# Fitting a minibinder to the strand edge of THEM4

The surface covered here is an exposed β-strand of acyl-coenzyme A thioesterase THEM4, together with nearby loops and the glycine-rich start of a helix. A 65-residue minibinder lays its third strand along that edge and rests its own helix alongside. Every structure is a prediction, and every verdict on binding is drawn from those structures without any measurement.

Target sequence: MELSYDHYCFGCGEHNPHGLKLKFTYDGTNIKTTFVPGEVHQGYPGIMHGGITSTILDEVMSRCINVLGYIAVTARLEVRFRESIPLHTPVTFEAWIVNRKRNLVDTEARALLSDGKVVAEAQGRFVIIQEQSSPTGHPQQT

Starting binder: MRFEFRNPDGWVRLDFFEGPDGDLVARADFRFNSSKAPPWRDAMKLLFMRKMDFAQMMMLERRRR

Predicted complex (target, then binder):
Amino acid sequence: MELSYDHYCFGCGEHNPHGLKLKFTYDGTNIKTTFVPGEVHQGYPGIMHGGITSTILDEVMSRCINVLGYIAVTARLEVRFRESIPLHTPVTFEAWIVNRKRNLVDTEARALLSDGKVVAEAQGRFVIIQEQSSPTGHPQQT
Amino acid sequence: MRFEFRNPDGWVRLDFFEGPDGDLVARADFRFNSSKAPPWRDAMKLLFMRKMDFAQMMMLERRRR
């Protein structure tokens, strides 16, 4: 069954004028992206919205599976909010696969400030629902 | 604490609970009918974002105490 998807994806959709426009790198094990929240991304005044943090964590974990040539959907997402994230502060998100059994893939992710402080952590479980006929759209590797 | 949203196209269940050492943990479980995933998935993402900011707010409030 083929998934039909709106080109206006909030996380990685290039054509969503209000989207996050995330760009990913892949080093063979880890997927990474860096995001700097501005005023439109706040929840509490001056603090990045927890829902946006969670969305980015889900995206980086999903990308770990996409680079293997699969399309998967999130079955479980756990998030631990360890510190608030101030606006205008670069945040690095990274994710990796920790286990796979058939179509089930477990992943982990974390969000870090430039000094290495972990501000959020996540665990994901994904269900592979189809194989991509041609892996495309992979973020640049750096 | 648990929130659950259901319709014929799937469900999402959100749990908020205290982990070890007082960490707040937010857990979302999802199930989708793949033939209807894009529109329903977008609506559930909006609900998810709202609830996750609430979870963050609860964490900040607990730290003030």
């Amino acid at each position: 069954m083929e998934l039909s998807y709106d080109h206006y994806c909030f996380g990685c959709g290039e054509h969503n004028p209000h989207g996050l426009k995330l760009k990913f790198t892949y080093d063979g094990t880890n997927i990474k992206t860096t995001f700097v929240p501005g005023e439109v991304h706040q929840g509490y005044p001056g603090i990045m919205h927890g829902g946006i943090t969670s969305t980015i964590l889900d995206e980086v974990m999903s990308r770990c599976i996409n680079v293997l040539g699969y399309i998967a959907v999130t079955a479980r997402l756990e998030v631990r909010f360890r510190e608030s994230i101030p606006l205008h502060t670069p945040v690095t998100f990274e994710a990796w696969i920790v286990n796979r059994k058939r179509n089930l893939v477990d992943t982990e992710a974390r969000a870090l400030l430039s000094d290495g402080k972990v501000v959020a952590e996540a665990q994901g479980r994904f269900v592979i629902i189809q194989e991509q006929s041609s892996p495309t759209g992979h973020p640049q590797q750096t | 604490m648990r929130f659950e949203f259901r319709n014929p196209d799937g469900w999402v269940r959100l749990d908020f609970f205290e982990g070890p050492d007082g960490d707040l943990v937010a857990r979302a479980d999802f199930r989708f009918n793949s033939s209807k995933a894009p529109p329903w998935r977008d609506a559930m993402k909006l609900l998810f974002m709202r609830k996750m900011d609430f979870a963050q707010m609860m964490m900040l409030e607990r730290r003030r105490r």

Each mutant is made from the running best, initially the starting binder, and compared with it. Residues belong to the binder unless marked as the target's.

## The pairing strand and the loop beyond it

V25 lies against target R80, while F30 touches target T74 and shares a backbone hydrogen bond with target A75. What does V25F/F30V do?

Prediction: Binding is about unchanged, and the running best stays. F25 adds target E78, while V30 trades contact with target T74 for target A75 and keeps the backbone bond. Salt bridges form and break elsewhere, so gains and losses may cancel.

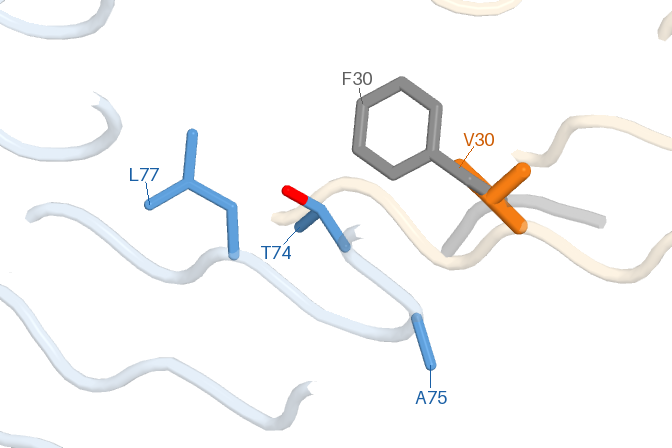
F30V beside target T74, A75 and L77, with the old side chain gray, the new one orange and target residues blue. Throughout, dashed lines are the polar contacts of just the one model drawn; the discussion ignores those that don't recur across predictions.

F16, in the second strand, has no lasting target contact, and loop residue R41 leans on target Y5. How does F16I/R41S fare?

Prediction: The pair is predicted to boost binding and becomes the running best. Neither new residue holds on to the target, but M49 gains target I52 and D53 gains target Y44. The benefit may be indirect, through the seating of the helix.

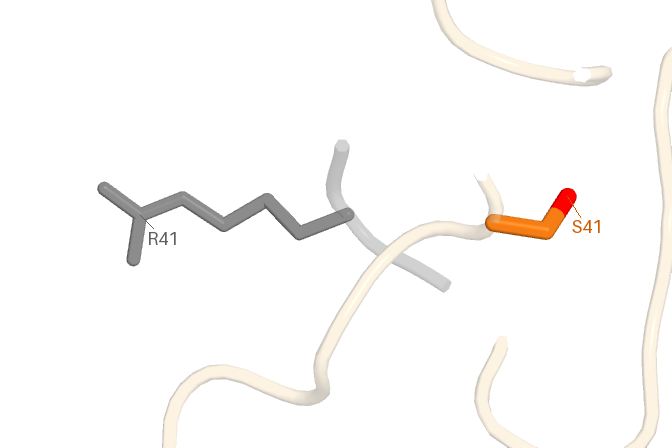
R41S, with the old binder laid onto the new pose and no target residue near enough to draw.

## Where strand and helix meet the target

Strand residue L24 grazes target R80. Helix residue D53 touches target Y44 and H49 and hydrogen-bonds to the backbone of target G50. What follows from L24V/D53Q?

Prediction: This mutant is expected to be a weaker binder. V24 gains a backbone bond with target F81, but Q53 loses the bond to target G50. Aspartate may suit the start of the target's helix, where backbone amides welcome a negative charge.

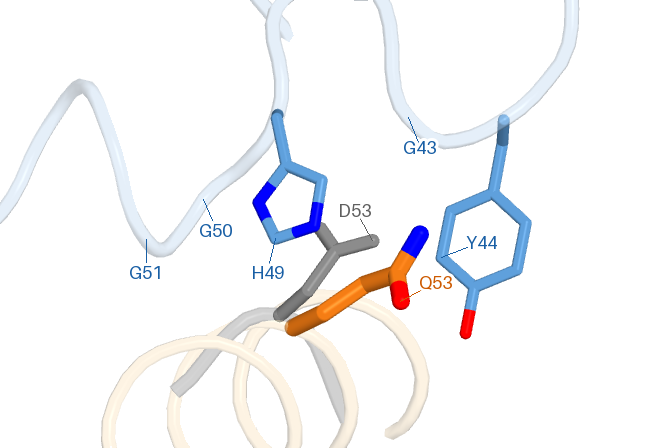
D53Q among target G43, Y44, H49, G50 and G51.

Loop residue A37 brushes target V73 and I129, and helix residue M49 covers target G51 and I52. What about A37R/M49A?

Prediction: Computed binding holds level, and the edits are not kept. R37 finds no stable partner, and A49 only skims target H49 and G51. The contacts do not explain why the lost packing is tolerated.

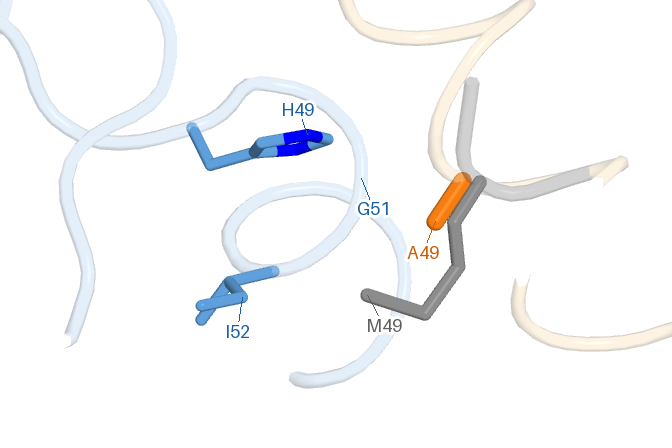
M49A beside target H49, G51 and I52.

On the strand, R27 forms a salt bridge with target E78 and lies against the like-charged target R76. F30 rests on target T74 and A75. Where does R27L/F30H lead?

Prediction: To a large predicted loss, with no reliable placement of the binder. Removing the charge pair and making the ring more polar could both contribute.

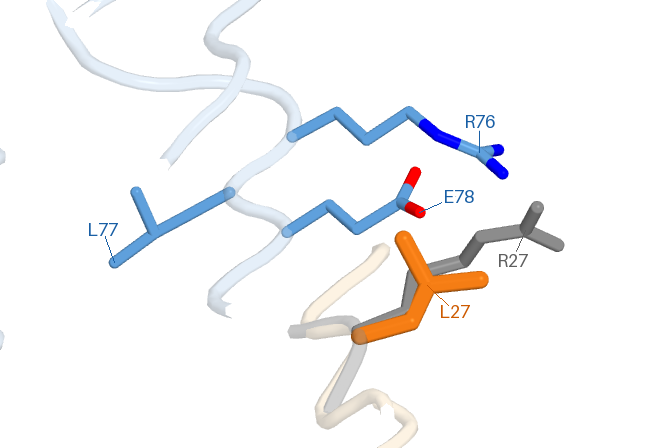
R27L with target R76, L77 and E78.

Does R27K/M49N, which keeps the charge facing target E78 and puts an amide where methionine covers target G51 and I52, help or hurt?

Prediction: It is computed to be unfavorable. K27 still touches target R76 and E78 but makes no salt bridge, and N49 loses target I52. Arginine's reach and forked tip may matter beyond its charge, though neither edit is isolated.

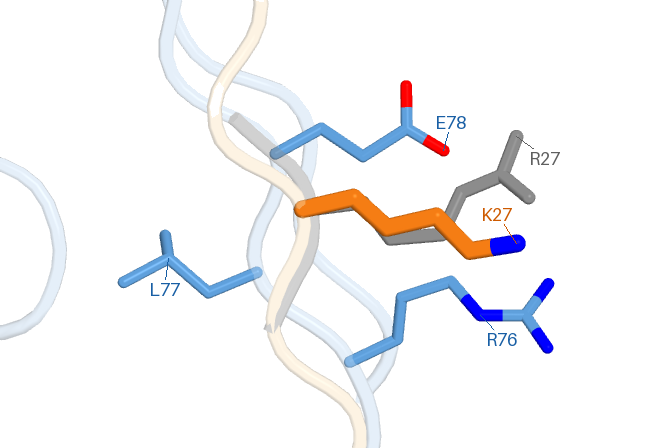
R27K with target R76, L77 and E78.

Near the helix's end, L60 contacts target E83 and S84, while R63 lies along target R82 and bonds to its backbone. What comes of L60Q/R63N?

Prediction: The mutant is less likely to bind, by the model. Q60 hydrogen-bonds to target S84 and N63 keeps the backbone bond, but their packing against target E83 and R82 goes. An exposed hydrogen bond may be poor repayment, since water competes for it.

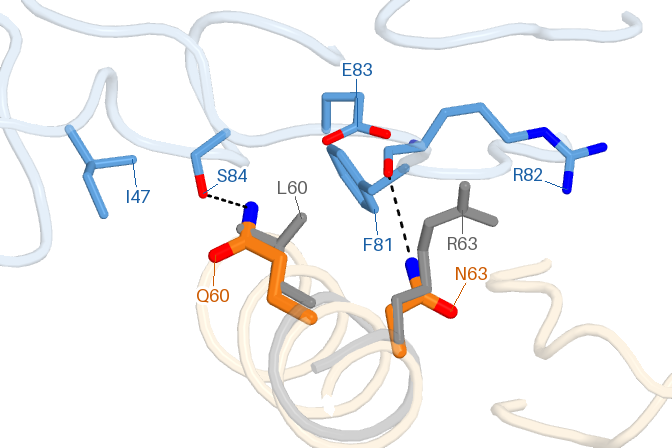
L60Q/R63N near target I47, F81, R82, E83 and S84.

V25 spans target E78 and R80, and R27 pairs with that same glutamate. How does the strand take V25D/R27H?

Prediction: The edits are predicted to diminish binding sharply, and the bound arrangement becomes uncertain. Plausibly, aspartate repels target E78 just as the mostly neutral histidine withdraws its positive partner.

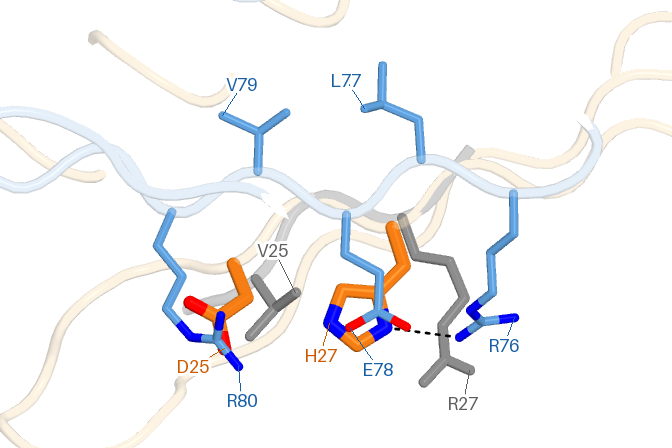
V25D/R27H along target R76, L77, E78, V79 and R80.

In the helix, Q56 bonds to the backbone of target M48 and touches target G50 and F81, while M57 meets target Y44. What is the effect of Q56M/M57E?

Prediction: Modelled binding is much the same, so the running best stands. Both new residues keep the packing, and L60 reaches target F81, which perhaps offsets the hydrogen bond that methionine gives up.

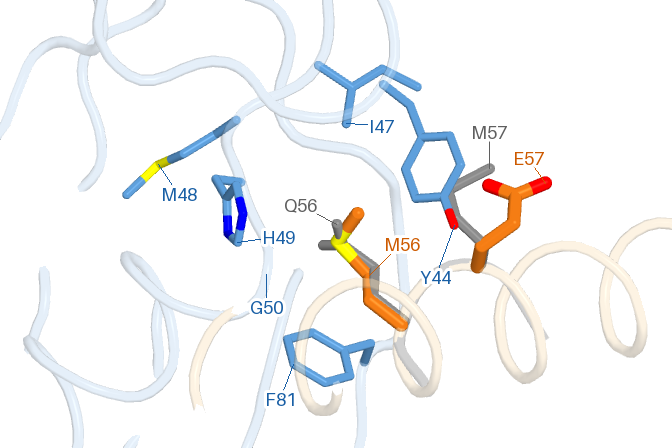
Q56M/M57E among target Y44, I47, M48, H49, G50 and F81.

A55 just reaches target F81. What if it grows while the residue against target Y44 changes, in A55Y/M57L?

Prediction: A weaker binder is expected. L57 keeps target Y44, but Y55 makes no lasting contact, and M52 loses target S54 and V79. The bulky ring may shift the helix.

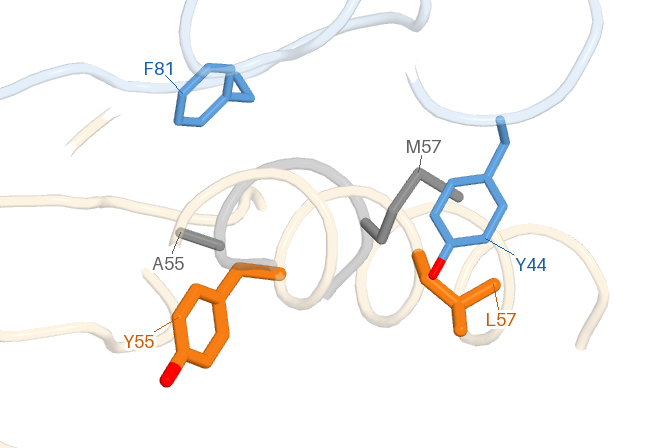
A55Y/M57L with target Y44 and F81.

R27 bridges to target E78, and D53 bonds to the backbone of target G50. What happens with small nonpolar residues at both, in R27V/D53A?

Prediction: The mutant is far less likely to bind, by the model, and has no dependable bound structure. Strand and helix probably each lose a polar anchor, though their shares cannot be separated.

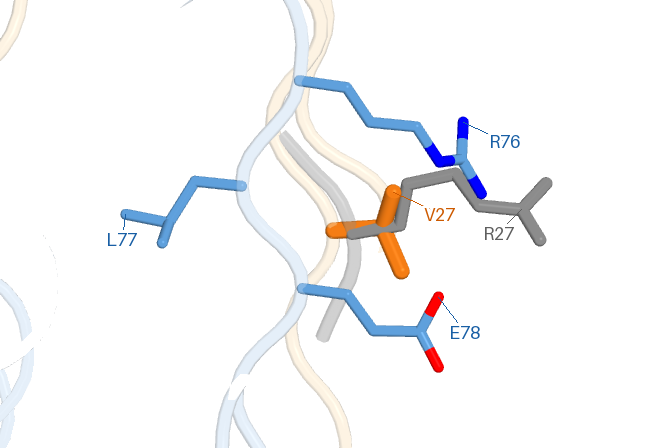
R27V with target R76, L77 and E78.

A28 pairs backbone to backbone with target L77, and Q56 reaches the backbone of target M48. How does A28I/Q56N compare?

Prediction: It is a predicted loss. I28 keeps the pairing without adding packing, and N56 misses target M48. Since M56 also lacks that bond in a tolerated mutant, the cause may be isoleucine's bulk or asparagine filling the space less well.

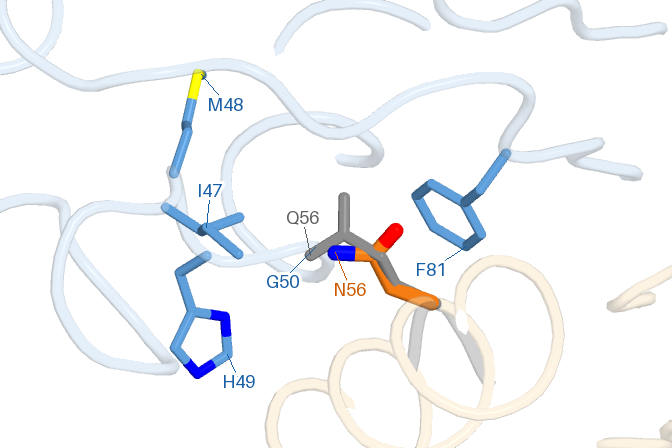
Q56N among target I47, M48, H49, G50 and F81.

## The ends of the pairing strand

L24 lightly contacts target R80, and helix residue L46 has no regular partner on the target. What does L24V/L46V bring?

Prediction: It is computed to be favorable and becomes the running best. V24 bonds to the backbone of target F81, A55 settles against that residue, and V46 stays clear. Longer strand pairing is a likely reason. The same bond appears in L24V/D53Q, which casts suspicion on D53Q there.

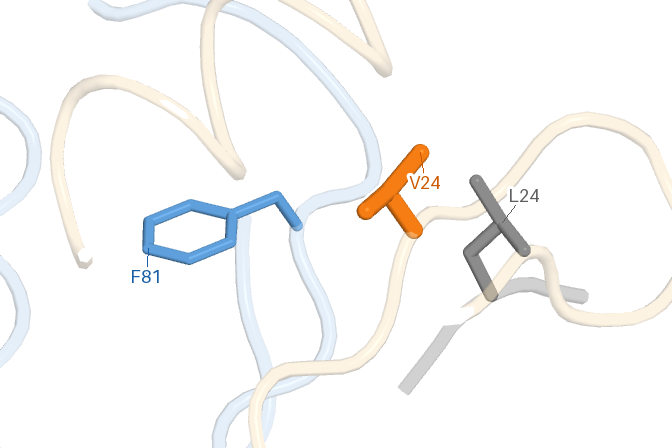
L24V beside target F81.

At the strand's other end, F32 sits on target V73, while loop residue P39 makes no consistent contact. What of F32Y/P39E?

Prediction: A stronger binder is expected, and both edits are carried forward. Y32 keeps the packing and hydrogen-bonds to the backbone of target T74, and D23 regains a salt bridge with target R82. The added hydroxyl plausibly helps, although E39, still off the target, could act indirectly.

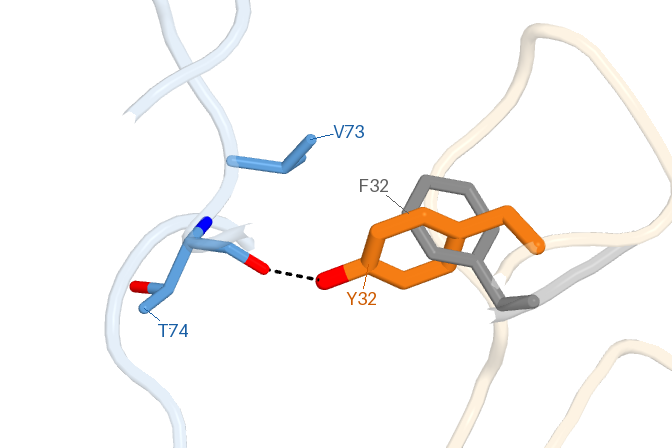
F32Y beside target V73 and T74.

## The strand's middle and the flanking loop and helix

A28 holds target L77 through its backbone alone, and helix residue K45 has no settled contact. How do the bulkier side chains of A28L/K45Y fare?

Prediction: They are predicted to diminish binding. L28 now presses on target L77, and Y45 grazes target F10 and T55. The contacts offer no clear cause, although crowding at position 28 would fit both leucine and isoleucine.

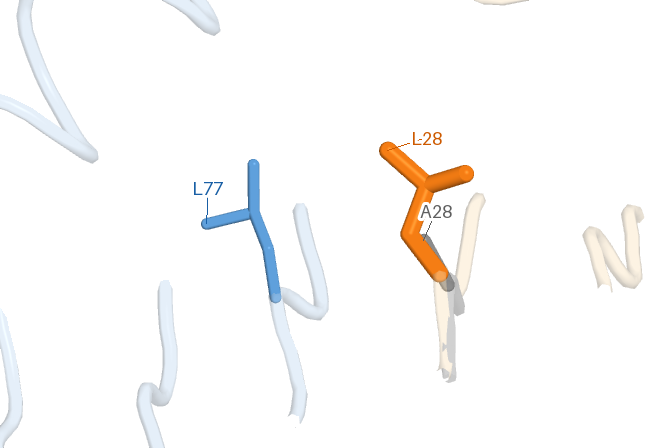
A28L beside target L77.

In the loop, A37 skims target V73 and E39 lacks a target partner. What does shortening both, with A37G/E39D, do?

Prediction: The change is computed to be unfavorable. Neither new residue engages the target. P38 gains target V73, but R63 loses its bond to target R82. Glycine may loosen the loop that positions the helix.

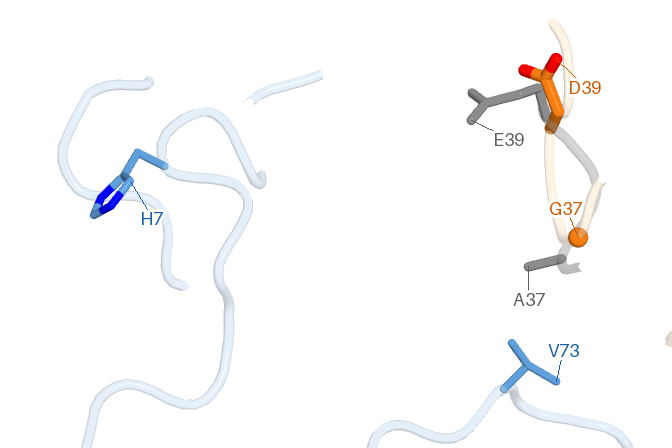
A37G/E39D near target H7 and V73.

V25 lies across target E78 and R80, and helix residue K51 has no persistent contact. Which way does V25I/K51V go?

Prediction: It is a predicted gain and the new running best. I25 keeps both partners, and V51 stays off the target. F48 gains target L77 and M49 gains target H49, while M52 loses target V79. Isoleucine may cover its neighbors more fully, or V51 may adjust the helix.

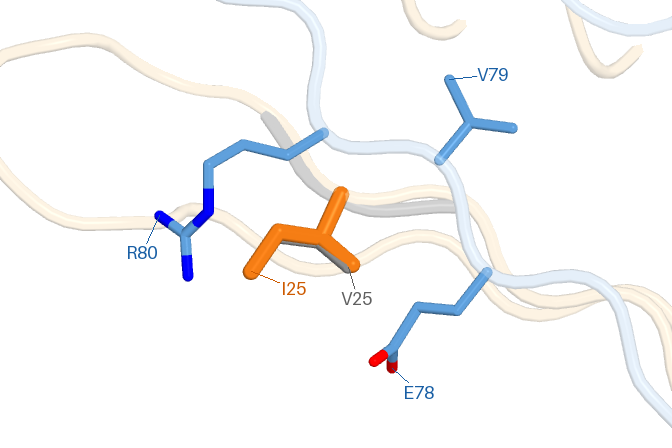
V25I with target E78, V79 and R80.

In the helix, D42 has no regular contact, while D53 touches target H49 and bonds to target G50. What results from D42A/D53Q?

Prediction: The mutant is less likely to bind, by the model. A42 stays clear, and Q53 adds target Y44 and a hydrogen bond to target H49, yet again gives up target G50. This supports a preference for aspartate, though D53Q is never tested alone.

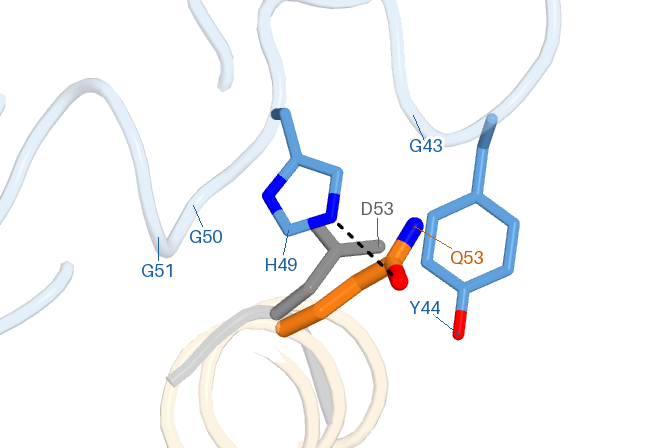
D53Q among target G43, Y44, H49, G50 and G51.

F30 nestles against target F10, T74 and A75, and helix residue M59 covers target F81, R82 and E83. What does F30Y/M59L change?

Prediction: The pair is expected to make a weaker binder. L59 keeps the same partners, while Y30 loses target F10. A hydroxyl may sit poorly in this nonpolar spot, though leucine's shape could also matter.

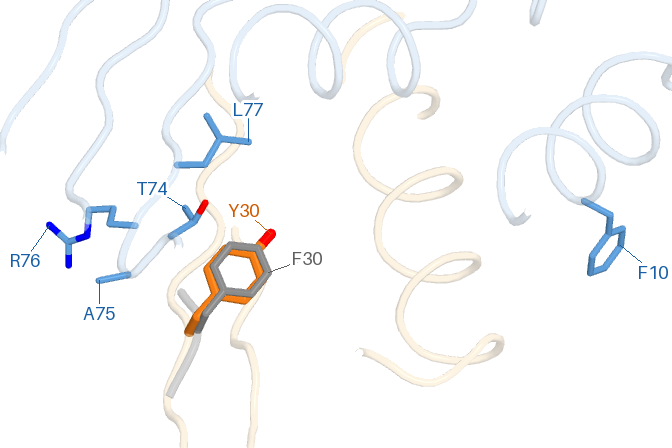
F30Y among target F10, T74, A75, R76 and L77.

## The whole interface

The overall best carries F16I/L24V/V25I/F32Y/P39E/R41S/L46V/K51V. It is expected to be a far stronger binder than the start, and its interface is modelled with confidence.

Final binder: MRFEFRNPDGWVRLDIFEGPDGDVIARADFRYNSSKAPEWSDAMKVLFMRVMDFAQMMMLERRRR

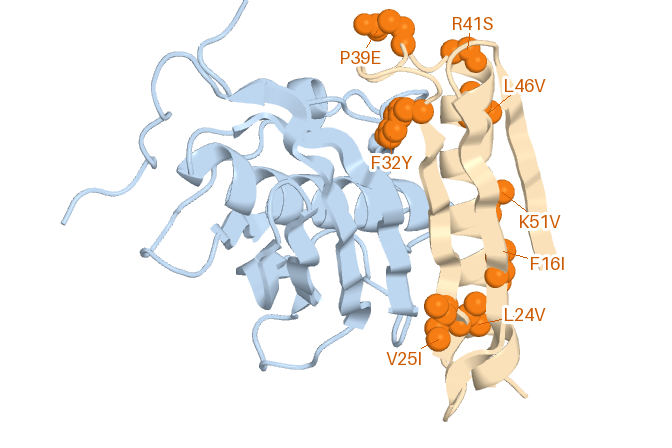
The final complex, with the target pale blue, the binder pale orange and side chains that differ from the start as orange spheres.

The predictions favor a strand whose positions 24, 26, 28 and 30 pair with the backbone of target F81, V79, L77 and A75. Because edits come in pairs, side-chain preferences are inferences: valine at 24, isoleucine at 25, a small residue at 28, phenylalanine at 30 and tyrosine at 32. Charges complement the target, with R27 facing target E78, D29 facing target R76, and D23 facing target R80 and R82.

Along the helix, they favor nonpolar cover from F48 over target F10 and L77, and from M59 and L60 around target F81 to S84, with aspartate at 53 for the backbone of target G50. Positions 49, 56 and 57 tolerate some substitutions. The predictions argue against bulk at 28 or 55, glycine at 37, glutamine at 53, and trading packing for polar contacts at the helix's end. Above all, they favor keeping R27, which is replaced in every mutant with a large predicted loss.